# Mutating a minibinder against a PepSY-like domain protein

The target is a putative beta-lactamase-inhibitor-like PepSY-like domain-containing protein from Muribaculaceae.

Target sequence: MKLSYSIPAFLFTMAAIAVAMPSCDSNEHNDPYTPSRVDAAFNDALKEQFPDAQNVKWERNSEYRVAEFNKNGVGYDVWFDKTTAWAMTEMDYGKDIFLVPDNAVTAAFPKGEYGTWTIDDITHYKQKASEFYVFEVEKAGSADMDVFYTTDGTMIKAIPSDTAPDILPTTSIL

Starting binder: SMTREDFKKLREALLKEVREMFAEEEEEEGTEEVEKEMEEALDIVLNGVQRGYVENVLRQAAEEQ

In silico complex, binder last:
Amino acid sequence: MKLSYSIPAFLFTMAAIAVAMPSCDSNEHNDPYTPSRVDAAFNDALKEQFPDAQNVKWERNSEYRVAEFNKNGVGYDVWFDKTTAWAMTEMDYGKDIFLVPDNAVTAAFPKGEYGTWTIDDITHYKQKASEFYVFEVEKAGSADMDVFYTTDGTMIKAIPSDTAPDILPTTSIL
Amino acid sequence: SMTREDFKKLREALLKEVREMFAEEEEEEGTEEVEKEMEEALDIVLNGVQRGYVENVLRQAAEEQ
């Protein structure tokens, strides 16, 4: 038994045991698109930004091609338009705020209105003209919420998760 | 009191311990049931550490008032 931690107070001993993985995005996408049909140009474009990406799966979403892979516990979706130009990167941290880099958002979220809610998912979006985080959070007796932060740690809105839009490279969250 | 880095290290240690507890069982049975049970256990640990972190941040903020 490996329970000899005499860690100071606040150690939530065992009410808490958590996750492994995943990622998660998506495992049920295999049907709509045949992943083996990716032009070499898209692979070249991906490797320019992510030369060490492994086990990449390519999907089609409308006119976009999306590269999906995992790296260090983070799920990546990298979107390219039909000219192979980069359009958006999504980084999915799952439930694990400690995978998110230490920045203004991770400093602000715990102090904010939703800091005590249970985190269901954290996604970081980088678009051509915008960069933001979305926390999906829940609390018993309340609707699940999507909470949006700009990179300076400002919460700009919180909306019920079931009303939140899909976020595409051209989606504005304002 | 503890910093975010201290909670991150605590998280790493606890998640590692949970994985080690299930590793021997998985080698013997190797089933999806064991992996699902482990994932649930990992989820509970992460949620607990994160709640502790948030409570610590809020307590420090109140003390600075």

Every structure and outcome here is computed, so the effects of the mutations are predictions rather than measurements.

## 1. K8Y + L46W

Binder Lys8, in helix 1, rests against target Phe98, while binder Leu46, in helix 2, lies against the target's Lys95 and Asp96. Is K8Y + L46W likely to strengthen binding?

Prediction: No, it probably weakens it. Both rings keep the old partners, but the binder shifts. Its Leu58 reaches target Lys111, while its Arg4, Arg11 and Val49 lose packing against target Thr106, Asp96 and Phe98, respectively. The added bulk may unseat these residues. The starting design remains the incumbent, the best so far.

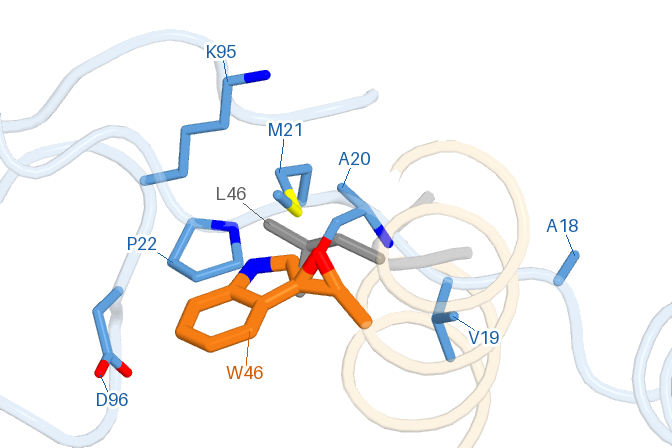
L46W near target Lys95 and Asp96, with the old side chain gray, the new one orange and target residues blue. These views use one predicted model apiece and draw its polar contacts as dashes; the discussion ignores those that don't recur across predictions.

## 2. R4F + E29P + Q50Y

Binder Arg4 hydrogen-bonds to the target backbone at Ile97 and Val100 and touches Asp102 and Thr106. Binder Gln50 bonds to the target backbone at Lys95 and Ile97 and touches Ile97 and Phe98. Binder Glu29 has no stable contact. Is binding preserved, improved or reduced following R4F + E29P + Q50Y?

Prediction: Greatly reduced. No reliable complex emerges. Proline could disrupt helix 1, but this variant cannot separate the three mutations.

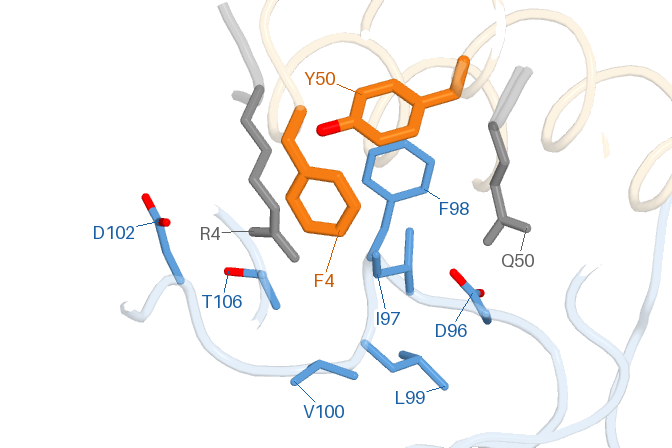
R4F and Q50Y overlaid near target Ile97, Phe98 and Thr106.

## 3. R4A + E20D

Binder Arg4 stretches across the target from Ile97 to Thr106, whereas Glu20, in the same helix, has no lasting partner. Does R4A + E20D improve recognition of the target?

Prediction: No, recognition worsens sharply, and the binder's placement becomes uncertain. Alanine may be too small to cover this patch, and aspartate suits a helix less well than glutamate.

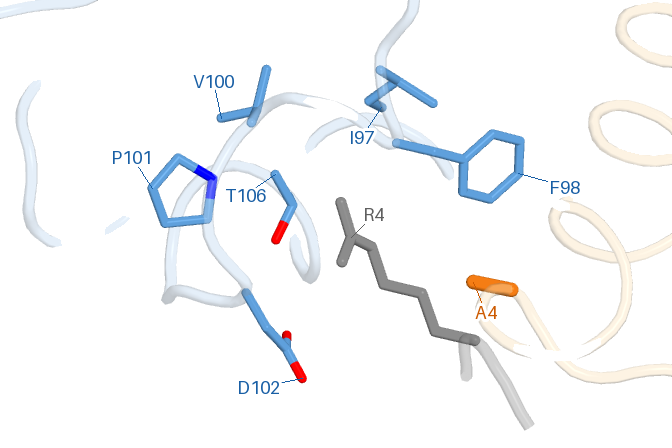
R4A overlaid near target Ile97, Val100, Asp102 and Thr106.

## 4. R19D

Binder Arg19 sits in helix 1 without a consistent target contact. Is R19D better than, worse than or the same as the incumbent?

Prediction: Worse. The binder moves, and Asp19 just grazes target Leu3 and Ser4, which explains little. Another negative charge may be unwelcome on an already acidic helix.

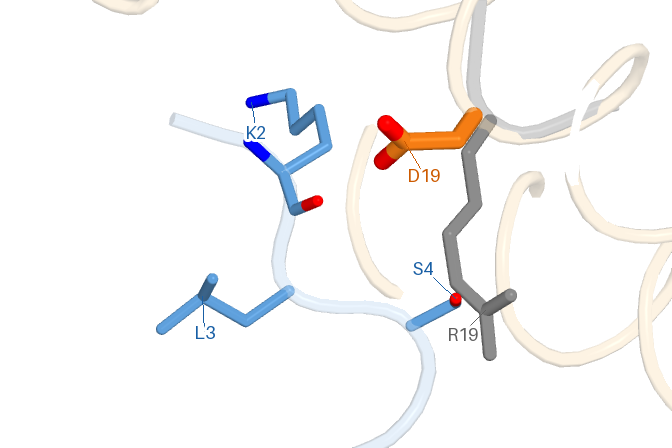
R19D near target Lys2, Leu3 and Ser4.

## 5. F7L + R11F + V57A

Binder Phe7 and Arg11 both touch target Phe98, and Arg11 forms a salt bridge with target Asp96. In helix 2, binder Val57 meets target Pro110 and Lys111. Would F7L + R11F + V57A make the binder better?

Prediction: Probably not; it looks far worse, with no dependable binding position. Two hydrophobic side chains shrink and a ring replaces a charge partner, so the cost could come from any of them.

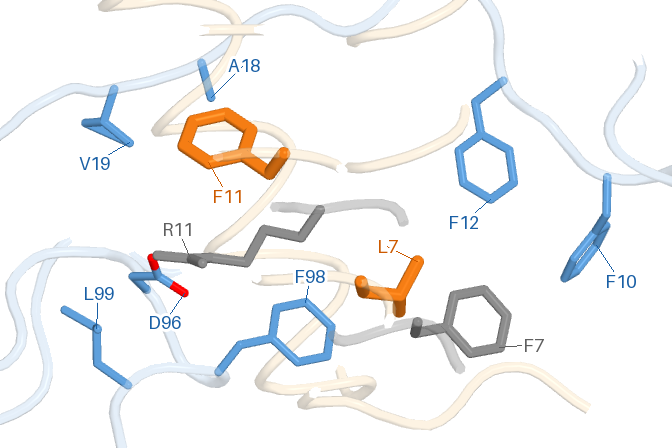
F7L and R11F overlaid near target Asp96, Phe98 and Leu99.

## 6. R19S + G52V

Neither binder Arg19 in helix 1 nor Gly52 in helix 2 regularly touches the target. What would you anticipate from R19S + G52V?

Prediction: Essentially no change, so the incumbent stays. The binder shifts, but neither new residue finds a partner. This suggests that R19D suffers more from gaining aspartate than from losing arginine, although Val52 could mask a cost.

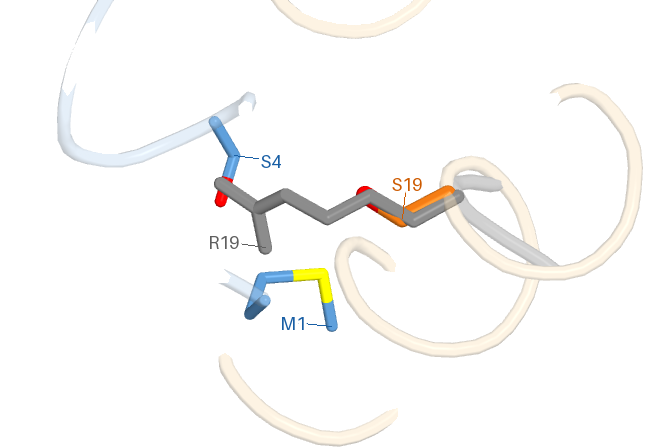
R19S near target Met1 and Ser4.

## 7. V49M + Q50F + V54N

Along binder helix 2, Val49 touches target Phe98, Gln50 bonds to the target backbone, and Val54 meets target Pro110 and Gly115. Is V49M + Q50F + V54N likely to strengthen binding?

Prediction: No, it probably weakens it greatly, leaving no credible complex. Phenylalanine's side chain cannot make conventional hydrogen bonds, and asparagine brings a polar group to a nonpolar contact. Either could matter, as could the longer methionine.

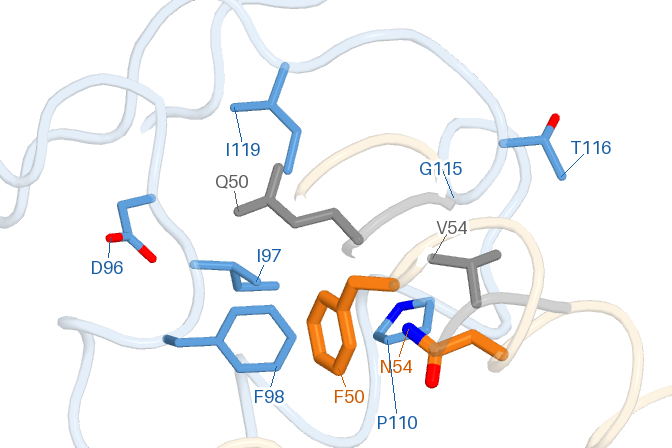
Q50F and V54N overlaid near target Ile97, Phe98, Pro110 and Gly115.

## 8. R4F + A61D

Binder Arg4 supplies hydrogen bonds to the backbone of target Ile97 and Val100, while Ala61, late in helix 2, has no stable contact. Is binding preserved, improved or reduced following R4F + A61D?

Prediction: Improved, and this variant becomes the incumbent. Phe4 gives up those bonds but lies against target Ile97, Phe98, Asp102 and Thr106. As the binder resettles, its Lys8 gains a hydrogen bond to the backbone of target Phe98, and Asp61 brushes target Lys111. A broad ring plausibly suits this partly hydrophobic patch, though the credit belongs to the pair.

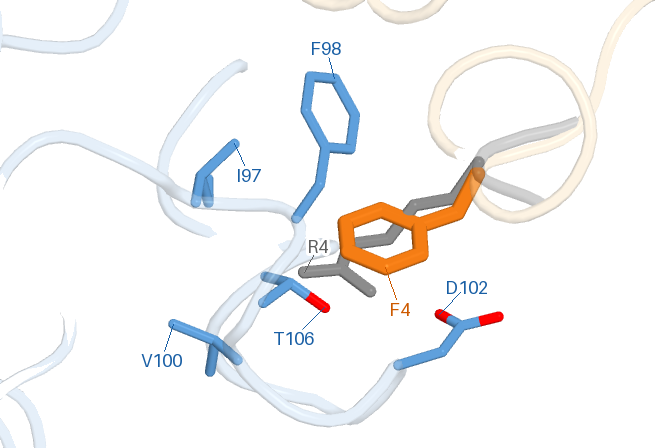
R4F among target Ile97, Phe98, Asp102 and Thr106.

## 9. Q50Y

Binder Gln50 still bonds to the backbone of target Lys95 and Ile97 and touches Ile97 and Phe98. Does Q50Y improve recognition?

Prediction: No; recognition is about the same, and the incumbent stays. Tyr50 reaches target Ile97, Phe109 and Ile119 and hydrogen-bonds to the backbone of Gly115. However, glutamine's bonds disappear, binder Lys8 loses its hydrogen bond, and binder Leu46 leaves target Lys95. Gains and losses appear to cancel.

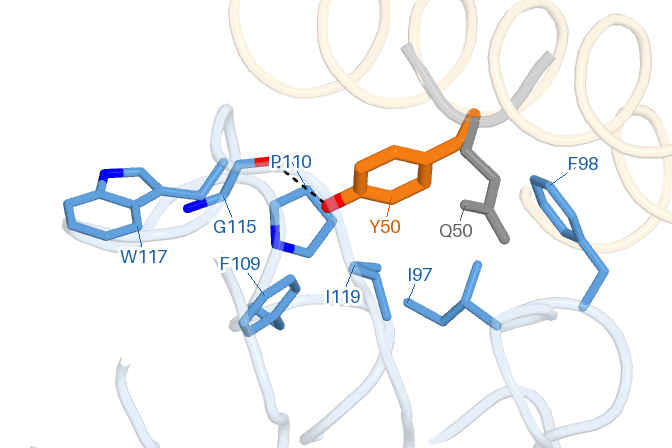
Q50Y among target Ile97, Phe109, Gly115 and Ile119.

## 10. E35Y + Q50W

Both positions lie in binder helix 2, where Glu35 has no regular partner and Gln50 holds the target backbone near Ile97. Is E35Y + Q50W better than, worse than or the same as the incumbent?

Prediction: Much worse, with no trustworthy placement. Tryptophan may be too large for a space that accepts tyrosine, but losing Glu35 could equally be responsible.

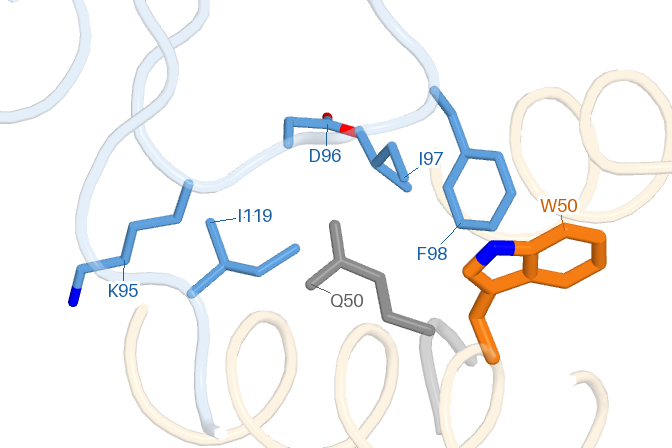
Q50W overlaid near target Lys95, Ile97 and Ile119.

## 11. R11Y + V57F

Binder Arg11 pairs with target Asp96 and touches Phe98, while binder Val57 sits against target Pro110 and Lys111. Would R11Y + V57F make the binder better?

Prediction: Probably not; it looks far worse, and the docking is unresolved. Rigid rings may crowd one or both sites. Both variants with an aromatic residue at 11 fare badly, but both also change Val57.

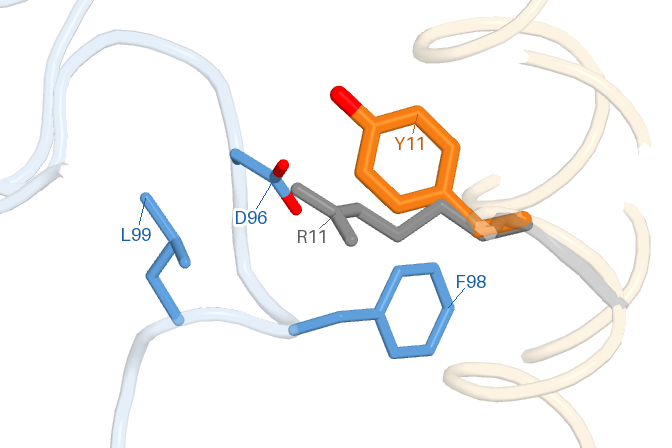
R11Y overlaid near target Asp96, Phe98 and Leu99.

## 12. R11K

Consider binder Arg11 alone, with its salt bridge to target Asp96 and its contact with Phe98. What would you anticipate from R11K?

Prediction: An improvement, giving a new incumbent. Lys11 keeps the same partners and the salt bridge, so the contacts do not explain the gain. The binder shifts, and the slimmer side chain may let it sit more comfortably.

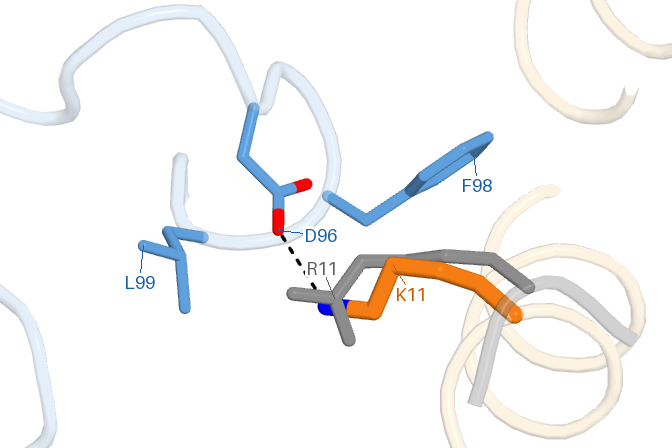
R11K beside target Asp96 and Phe98.

## 13. K8R + V49F + L58F

Binder Lys8 and Val49 both touch target Phe98, and Lys8 bonds to its backbone. Binder Leu58 skims target Pro110 and Lys111. Is K8R + V49F + L58F likely to strengthen binding?

Prediction: No, it probably weakens it greatly, and no convincing complex forms. All three side chains grow. As with K8Y + L46W, crowding near target Phe98 is a possible cause.

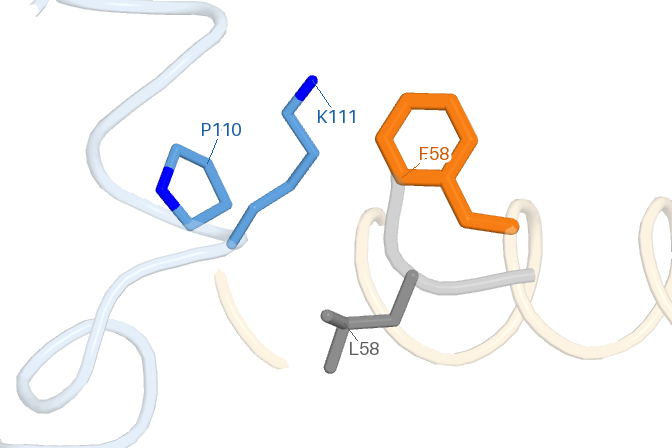
L58F overlaid near target Pro110 and Lys111.

## 14. E5Q + E35Q

Binder Glu5 in helix 1 and Glu35 in helix 2 both lack stable target contacts. Is binding preserved, improved or reduced following E5Q + E35Q?

Prediction: Greatly reduced, with no well-defined position for the binder. Two negative charges disappear with little change in shape, and the contacts offer no explanation.

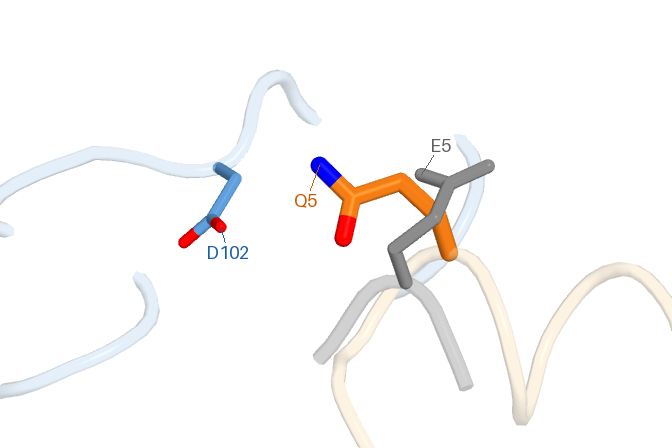
E5Q overlaid near target Asp102.

## 15. E26V + E28R + Q50Y

Binder Glu26 and Glu28 lie late in helix 1 without regular partners, and Gln50 bonds to the backbone of target Lys95 and Ile97. Does E26V + E28R + Q50Y improve recognition?

Prediction: Yes, recognition improves, and this variant becomes the incumbent. Tyr50 again meets target Ile97, Phe109 and Ile119 and bonds to the backbone of Gly115. This time binder Lys8 keeps its hydrogen bond, and binder Asp61 gains a salt bridge with target Lys111.

Val26 and Arg28 find no partners. Since Q50Y alone is neutral in variant 9, the gain may depend on their indirect effects or on the Lys11 now present. With Phe4 and Tyr50 tolerated together here, E29P becomes the leading suspect in variant 2.

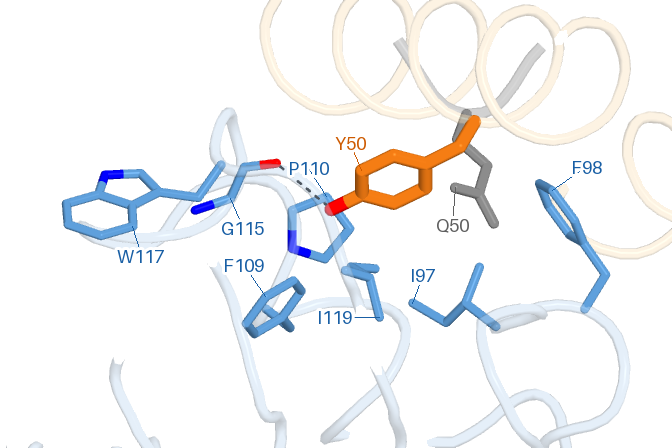
Q50Y beside target Ile97, Phe109, Gly115 and Ile119.

## 16. E35Q

Binder Glu35, early in helix 2, still has no lasting target contact. Is E35Q better than, worse than or the same as the incumbent?

Prediction: Much worse, with no reliable complex. No lost contact explains it; the glutamate might support the binder's own fold. Losing Glu35 could also account for variants 10 and 14, leaving Q50W and E5Q unjudged.

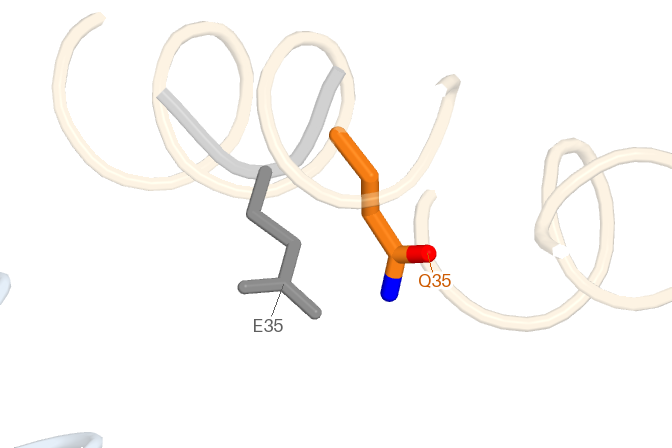
E35Q overlaid, with no target residue close enough to be drawn.

## 17. F7Y + K11A

Binder Phe7 touches target Phe98, and binder Lys11 touches both Phe98 and its salt-bridge partner, Asp96. Would F7Y + K11A make the binder better?

Prediction: Probably not; it looks unchanged, so the incumbent stays. Tyr7 and Ala11 both touch target Phe98, and binder Leu46 joins them. The bridge to Asp96 vanishes, and binder Asp61 loses packing against target Lys111. That bridge seems dispensable here, perhaps offset by the extra packing around Phe98.

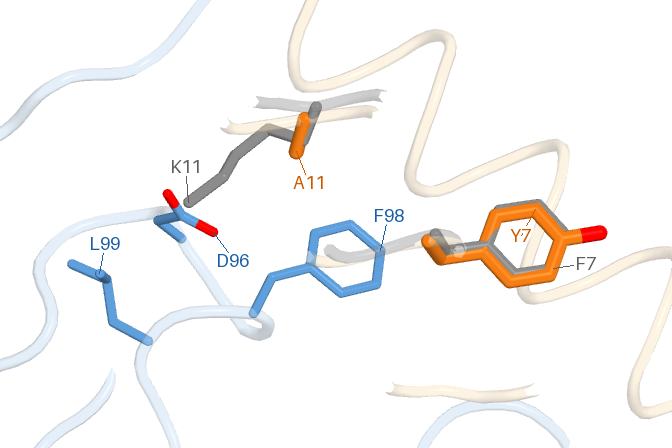
F7Y and K11A near target Asp96, Phe98 and Leu99.

## What the target wants from a binder

The best design is variant 15, carrying R4F + R11K + E26V + E28R + Q50Y + A61D. It is predicted to bind far better than the starting design, through a confidently modelled interface.

Final binder: SMTFEDFKKLKEALLKEVREMFAEEVEREGTEEVEKEMEEALDIVLNGVYRGYVENVLRQDAEEQ

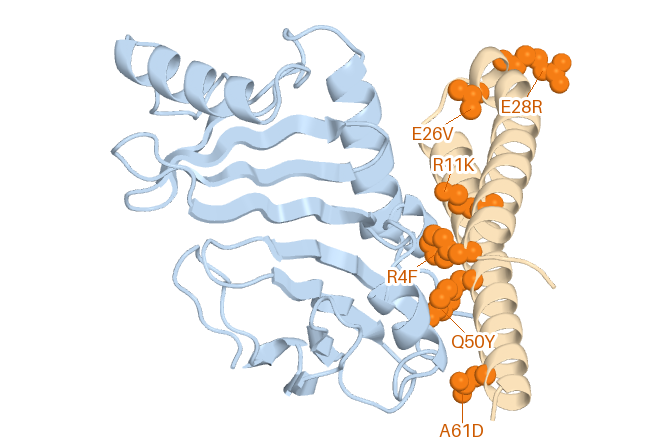
The final complex, with the target pale blue, the binder pale orange and the side chains that differ from the start shown as orange spheres.

The predictions favor a binder that surrounds target Phe98, using aromatic rings at positions 4, 7 and 53, a compact Val49, and Lys8 bonding to the target backbone. In a suitable background they favor tyrosine at 50, whose ring meets target Ile97, Phe109 and Ile119 while its hydroxyl can reach the Gly115 backbone. Binder Tyr53 also bonds to the backbone of target Thr106, and aliphatic Val54, Val57 and Leu58 cover the target's Pro110 and Lys111.

Complementary charges border this core: binder Asp43 pairs with target Lys95, beside the packing of binder Leu46, and binder Asp61 pairs with target Lys111. Facing target Asp96, lysine at 11 is favored over arginine, though alanine is tolerated alongside Tyr7.

The predictions argue against aspartate at 19 and against replacing Glu35, although neither original residue steadily touches the target. More tentatively, because these mutations come only in combinations, they disfavor alanine at 4, proline at 29, rings at 11, and extra bulk at 8, 46, 49 or 57.